# Mutating a minibinder against the sulfur carrier CysO

The target is CysO, a small bacterial sulfur carrier protein. Its binding site includes the last strand and C-terminal tail, an adjoining hydrophobic patch, and several basic side chains.

Target sequence: MNVTVSIPTILRPHTGGQKRVSASGDTLGAVISDLEANYSGISERLVDNGKLHRFVNIYVNDEDVRFSGGLDTEIADGDSVTILPAVAGG

Starting minibinder, 91 residues: DDFTVDLSEADEEMKRYFRENFGIDLNNIRFRMEDGNLIVYYDDDEYIIDLSKVKRRVDADGNTVYIFEIDDDDDDDDPEEFALIVDDDDQ

All structures and binding outcomes here come from computed models of the complex, not from measurements. Each step mutates the working design, the best so far. Target residues are labelled "CysO" or "target"; all others are the binder's.

Initially, binder strand 7 pairs with CysO Pro85, Val87 and Gly89 through backbone hydrogen bonds, while helix 1 covers target Phe55.

## Step 1: p.Tyr17Gln, p.Asn21Arg, p.Leu84Pro

Predicted binding is much weaker. Tyr17 and Asn21 originally hydrogen-bond to CysO Arg45, but the mutant cannot be placed reliably. Arginine may repel that residue, and proline may distort strand 7.

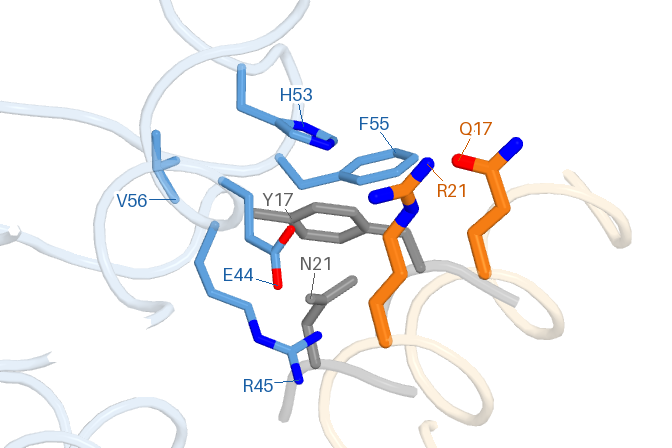
Mutations p.Asn21Arg and p.Tyr17Gln near CysO Arg45, His53 and Phe55, with old side chains gray, new ones orange and target residues blue. Throughout, dashed lines are the polar contacts of just the one model drawn; the description keeps to bonds found in a majority of the models.

## Step 2: p.Tyr17Phe, p.Val58Ile, p.Ile85Thr

Predicted affinity is essentially unchanged, so the working design stays. Phe17 keeps CysO Phe55 but loses the bond to target Arg45. Residue 58 still only grazes target Phe67, and Thr85 preserves the strand pairing, which uses backbone atoms.

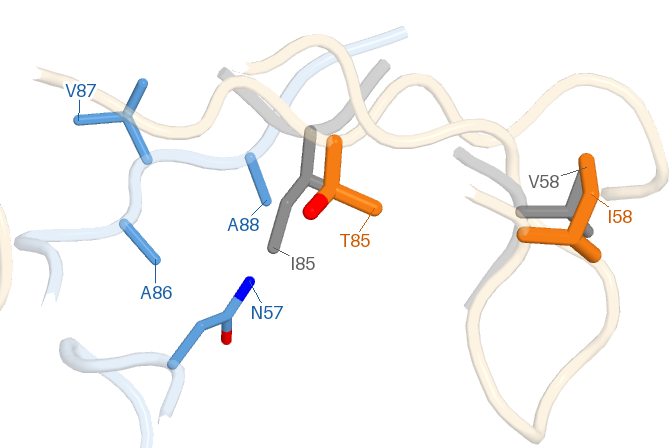
Mutations p.Ile85Thr and p.Val58Ile, with CysO Asn57, Val87 and Ala88.

## Step 3: p.Glu13Phe, p.Ile67Lys, p.Phe82His

This variant comes out far behind in the prediction, with no dependable pose. It gives up Glu13's salt bridge to CysO Arg54 and puts polar groups where Ile67 meets target Tyr59 and Leu84, and Phe82 meets target Pro85. Any of these could hurt.

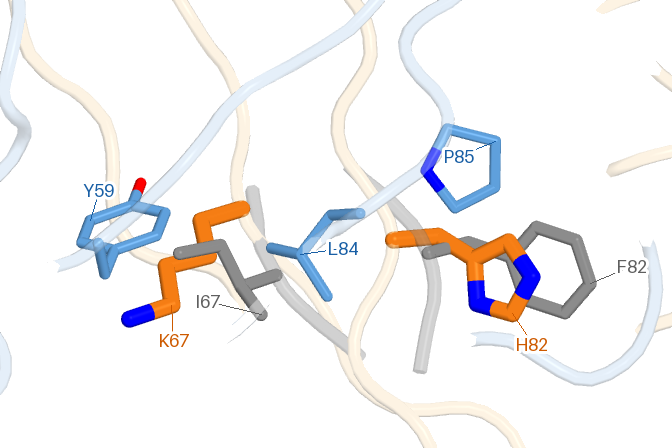
Mutations p.Ile67Lys and p.Phe82His beside CysO Tyr59, Leu84 and Pro85.

## Step 4: p.Met14Phe, p.Ile24Met, p.Ile85Gln

These mutations are expected to reduce affinity sharply. Beforehand, Met14 rests against CysO Phe55, Val87 and Ala88, Ile24 against target Ile10, and Ile85 against target Ala88. A rigid ring at 14 might crowd the interface, but no trustworthy pose emerges to show it.

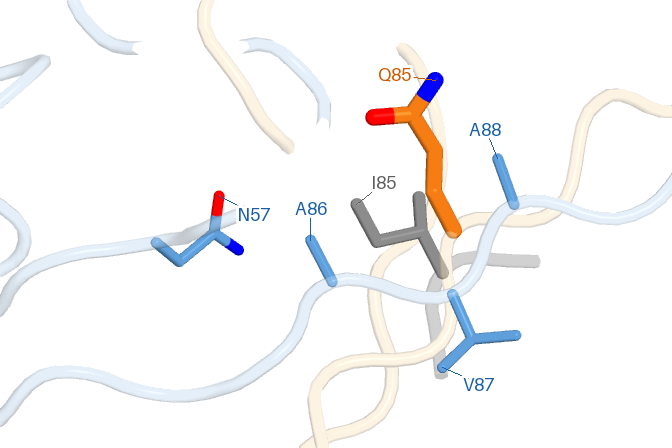
Mutation p.Ile85Gln near CysO Ala86, Val87 and Ala88.

## Step 5: p.Glu13Asp, p.Ala60Pro, p.Ile85Thr

Predicted affinity is higher, and all three mutations are kept. Pro60 adds CysO Arg66 to alanine's contact with target Phe67, and may stiffen its loop. Thr85 maintains the pairing, while the shorter Asp13 loses the salt bridge to target Arg54 in this model. Their separate contributions are unknown.

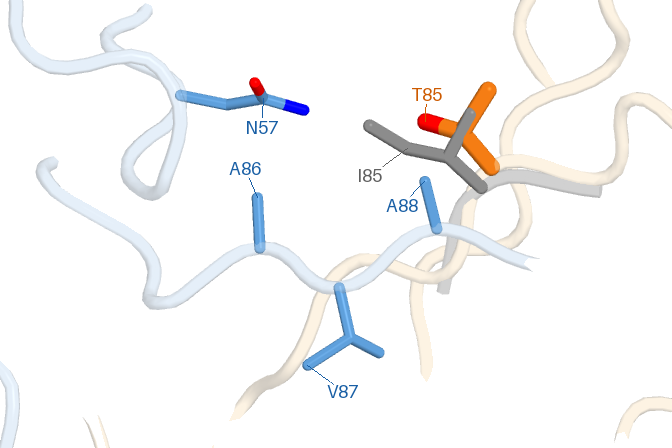
Mutation p.Ile85Thr alongside CysO Ala86, Val87 and Ala88.

## Step 6: p.Phe22Ser, p.Phe82Leu, p.Asp90Leu

The trio comes out ahead in the prediction and joins the working design. On strand 7, Leu82 reaches CysO Val87 as well as Pro85. Leu90 meets target Gly90, where aspartate had no lasting partner. Loop residue 22 keeps target Ile10 but releases target Leu11, a loss the new nonpolar contacts may outweigh.

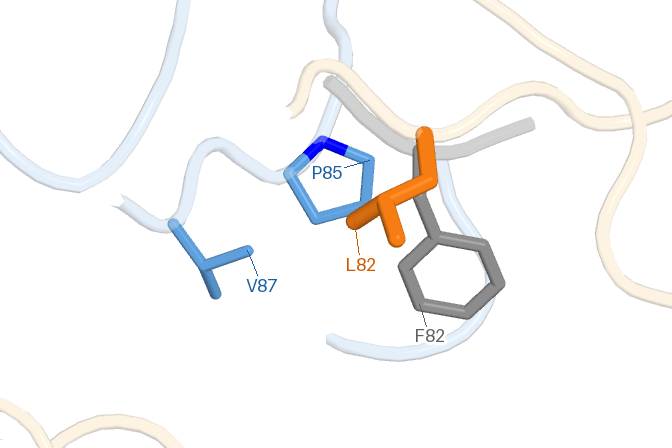
Mutation p.Phe82Leu with CysO Pro85 and Val87.

## Step 7: p.Glu80Trp, p.Glu81Ala, p.Ala83Phe

Predicted affinity is far lower, and the binder's placement becomes uncertain. All three sit on strand 7, where Glu80 hydrogen-bonds to CysO Thr9, Glu81 touches target Leu84, and Ala83 lies against target Asn57, Leu84 and Ala86. Two bulky rings may obstruct the pairing.

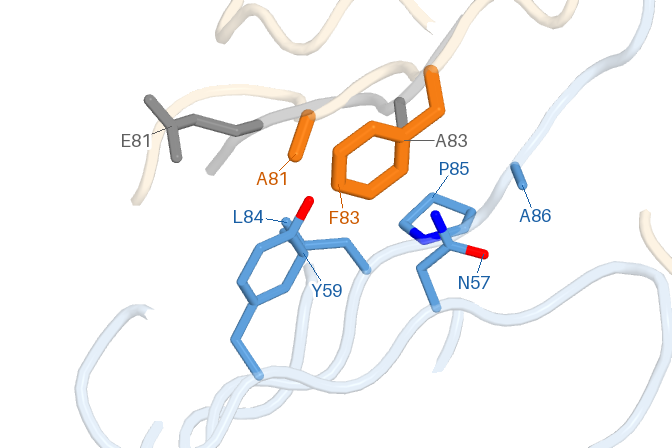
Mutations p.Ala83Phe and p.Glu81Ala near CysO Asn57, Tyr59 and Leu84.

## Step 8: p.Tyr17Phe, p.Asn21Lys

Much weaker binding is predicted. Phe17 retains CysO Phe55 but loses tyrosine's hydrogen bonds to target Arg45. Lys21 forfeits a hydrogen bond to target His14 and brings positive charge near that same arginine, probably causing repulsion.

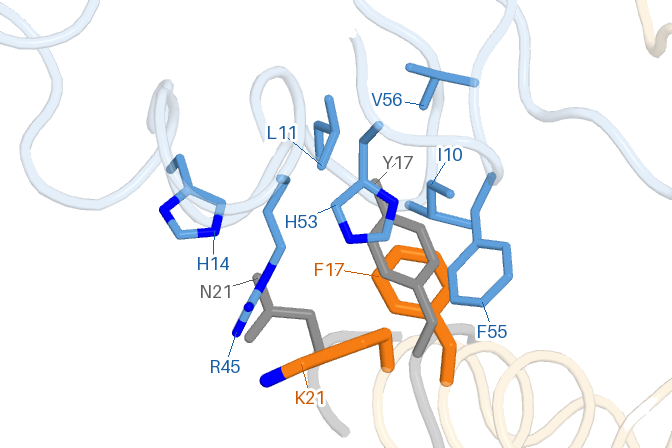
Mutations p.Tyr17Phe and p.Asn21Lys with CysO His14, Arg45 and Phe55.

## Step 9: p.Phe18His, p.Ile67Leu, p.Asp78Asn

The prediction puts this variant behind. In helix 1, Phe18 spans CysO Ile10, Phe55, Pro85 and Val87; the more polar histidine keeps only the last, though it bonds to the backbone of target Ala86. Leu67 loses target Leu84, and neutral Asn78 cannot keep the salt bridge to target Arg20.

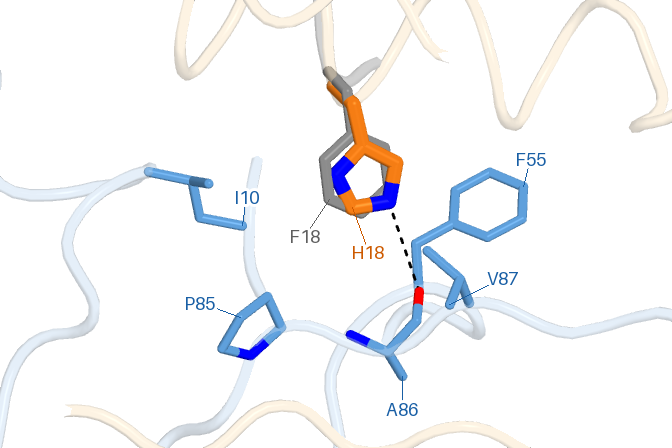
Mutation p.Phe18His among CysO Ile10, Phe55, Ala86 and Val87.

## Step 10: p.Asp76Pro, p.Ala83Gln

This pair is expected to enhance affinity, and both carry forward. Gln83 keeps alanine's packing and strand pairing while adding a hydrogen bond to CysO Asn57, a natural partner for an amide. Pro76 has no stable target contact but may shape its loop, since nearby Asp72 gains salt bridges to target Arg12 and Lys19.

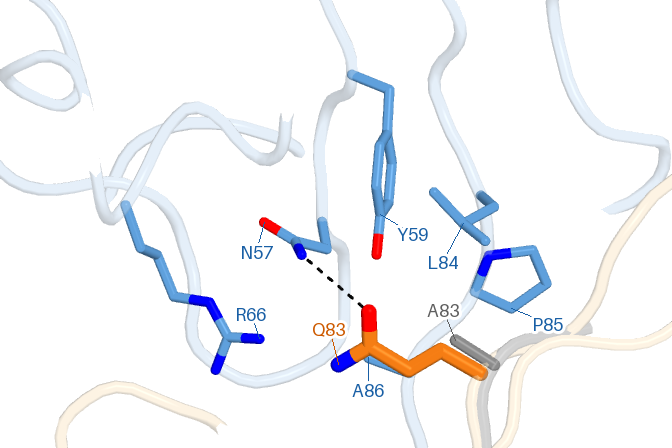
Mutation p.Ala83Gln beside CysO Asn57, Leu84 and Ala86.

## Step 11: p.Tyr17Phe, p.Asp78Asn, p.Gln83Ala

Predicted binding is far weaker. Phe17 drops the hydrogen bonds to CysO Arg45, Asn78 the salt bridges to target Lys19 and Arg20, and Ala83 the bond to target Asn57. Much of the packing survives, suggesting that these polar contacts matter collectively.

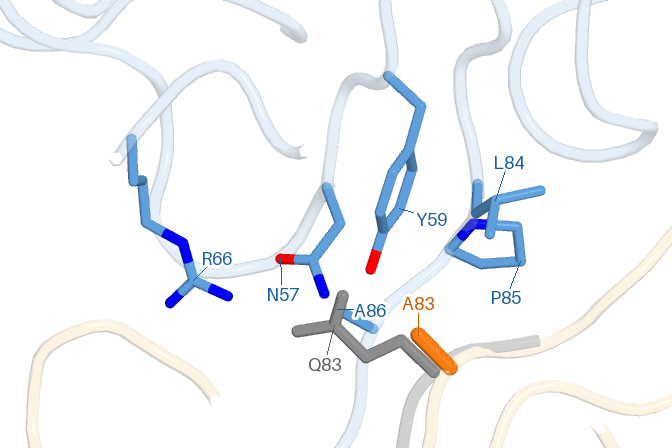
Mutation p.Gln83Ala with CysO Asn57, Leu84 and Ala86.

## Step 12: p.Tyr17Phe, p.Val58Ile, p.Ile67Leu

Here predicted affinity is lower. Phe17 still touches CysO Arg45 but no longer hydrogen-bonds to it. Ile58 remains peripheral, and Leu67 makes firmer contact with target Tyr59 and Leu84. The missing hydroxyl is a plausible cause, although step 2 tolerates its loss in another background.

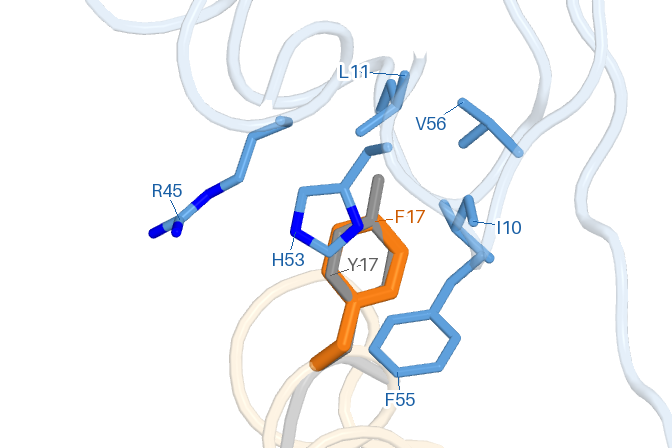
Mutation p.Tyr17Phe near CysO Arg45, His53 and Phe55.

## Step 13: p.Phe18His, p.Ser22Phe, p.Ile67Leu

The design falls far behind in the prediction. His18 loses CysO Ile10 and Pro85, and neighbouring Tyr17 loosens its hold on target Arg45. Phe22 regains target Leu11 and Leu67 contacts target Tyr59, apparently without compensating.

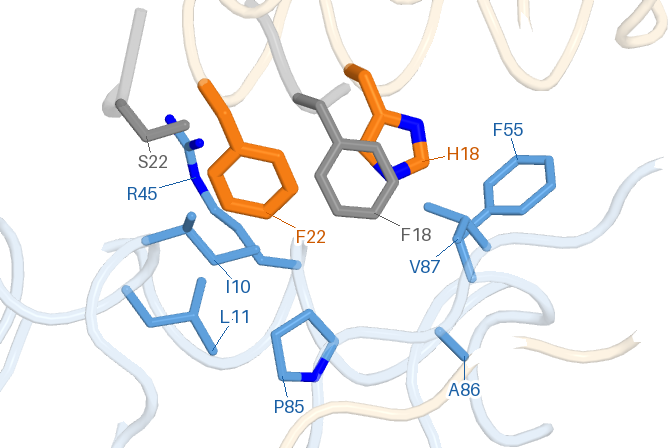
Mutations p.Phe18His and p.Ser22Phe with CysO Ile10, Leu11 and Phe55.

## Step 14: p.Phe18His, p.Ser22Phe

Predicted affinity is again much lower, so the drop does not require Leu67. Phe22 touches CysO Ile10 and Leu11, while His18 holds only target Phe55. Lost hydrophobic coverage at 18 is a likely cause, though restoring the ring at 22 may contribute.

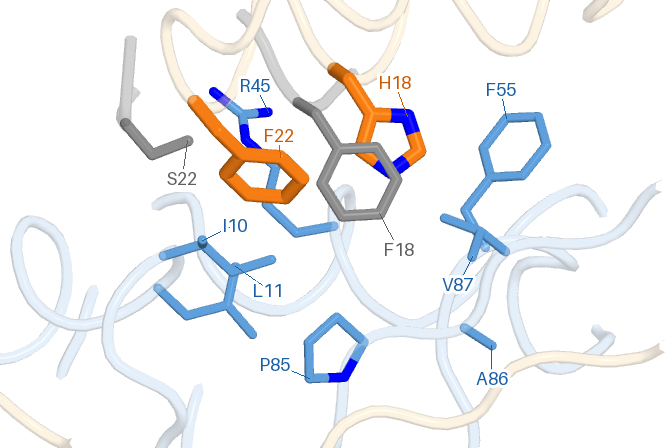
Mutations p.Phe18His and p.Ser22Phe near CysO Ile10, Phe55, Pro85 and Val87.

## Step 15: p.Glu20Asp, p.Asn21Lys, p.Val65Ala

A large reduction in affinity is expected. In the loop after helix 1, the shorter Asp20 loses glutamate's salt bridge and backbone bond to CysO Arg45. Lys21 leaves target Pro13 and His14, merely brushing target Thr9. Residue 65 has no persistent target contact either way. The binder also shifts, which complicates assigning blame.

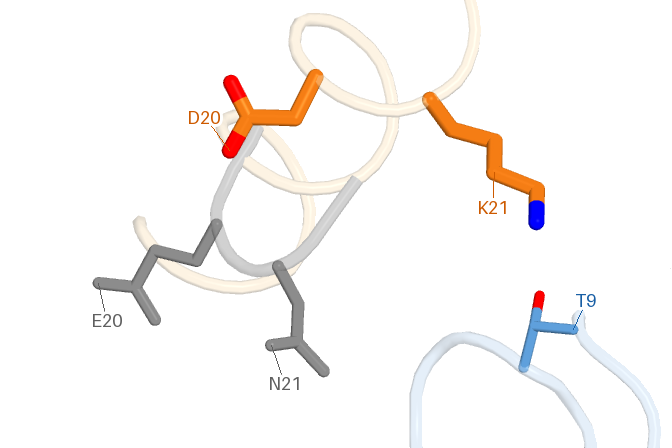
Mutations p.Asn21Lys and p.Glu20Asp with CysO Thr9, the old binder overlaid on the new pose.

## Step 16: p.Tyr17Phe, p.Gln83Ala, p.Leu90His

Binding is predicted to be weaker. Phe17 preserves tyrosine's packing without its hydrogen bonds to CysO Arg45. Ala83 loses target Asn57 and Leu84, and His90 lets go of target Ala88 and Gly89. Intact backbone pairing at 83 seems unable to offset these losses.

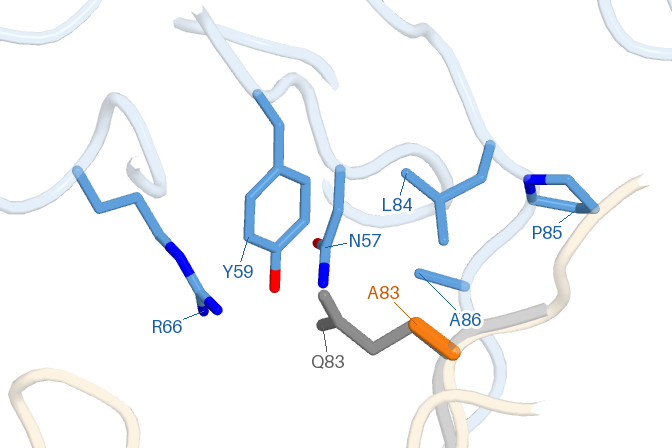
Mutation p.Gln83Ala near CysO Asn57, Tyr59 and Leu84.

## Step 17: p.Leu7Phe, p.Glu20Asp, p.Asp75His

This combination gives far lower predicted affinity. Loop residue Phe7 extends leucine's contact with CysO Val87 to target Ala88 and Gly89. However, Asp20 disengages from target Arg45, and His75 touches target Lys19 without aspartate's salt bridge. The lost charge pairs may outweigh the added packing.

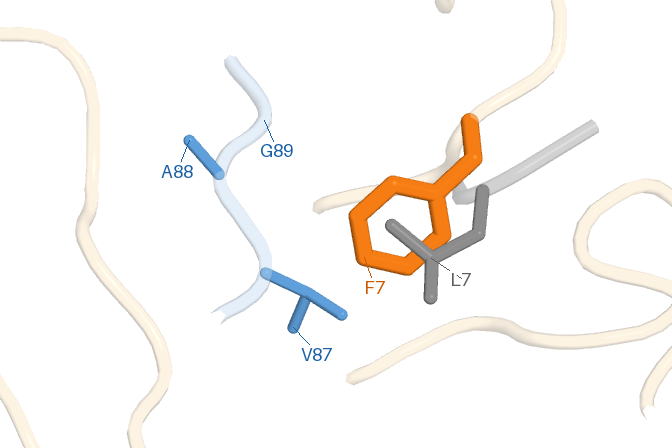
Mutation p.Leu7Phe beside CysO Val87, Ala88 and Gly89.

## The resulting design

The best design is the one from step 10, with predicted binding far stronger than at the start and a confidently modelled interface. It carries p.Glu13Asp, p.Phe22Ser, p.Ala60Pro, p.Asp76Pro, p.Phe82Leu, p.Ala83Gln, p.Ile85Thr and p.Asp90Leu.

Final sequence: DDFTVDLSEADEDMKRYFRENSGIDLNNIRFRMEDGNLIVYYDDDEYIIDLSKVKRRVDPDGNTVYIFEIDDDDDPDDPEELQLTVDDDLQ

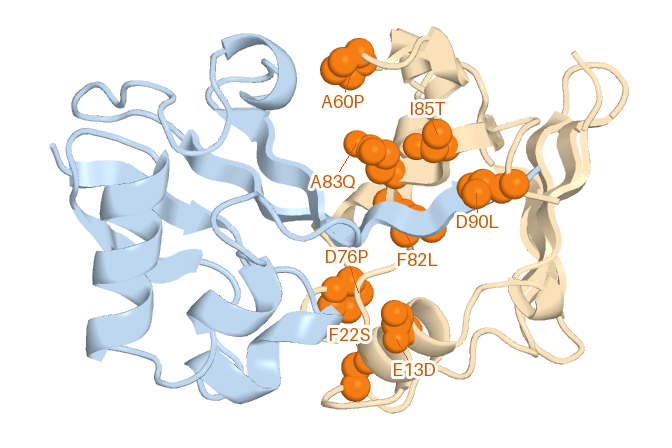
The final complex, with CysO pale blue, the binder pale orange and side chains that differ from the start as orange spheres.

## What CysO wants from a binder

Because mutations come in groups, preferences at single positions are inferences. The predictions favor a strand whose residues 83, 85 and 87 pair with the CysO tail, with glutamine at 83 reaching target Asn57. They also favor nonpolar cover: Met14 and Phe18 over target Phe55 and Val87, leucines at 82 and 90 along the tail, and Pro60 against target Arg66 and Phe67.

Around this core, the models prefer Tyr17 and Glu20 bonded to CysO Arg45, a neutral amide at 21, and acidic residues facing basic ones. In the final model, Asp11 and Asp13 pair with target Arg54, while aspartates 72, 74, 75 and 78 engage target Arg12, Lys19 and Arg20.

The predictions disfavor combinations that put histidine at 18, positive charge at 21, a shorter acid at 20, proline at 84 or bulky rings at 80 and 83, or that remove the charge at 75 or 78.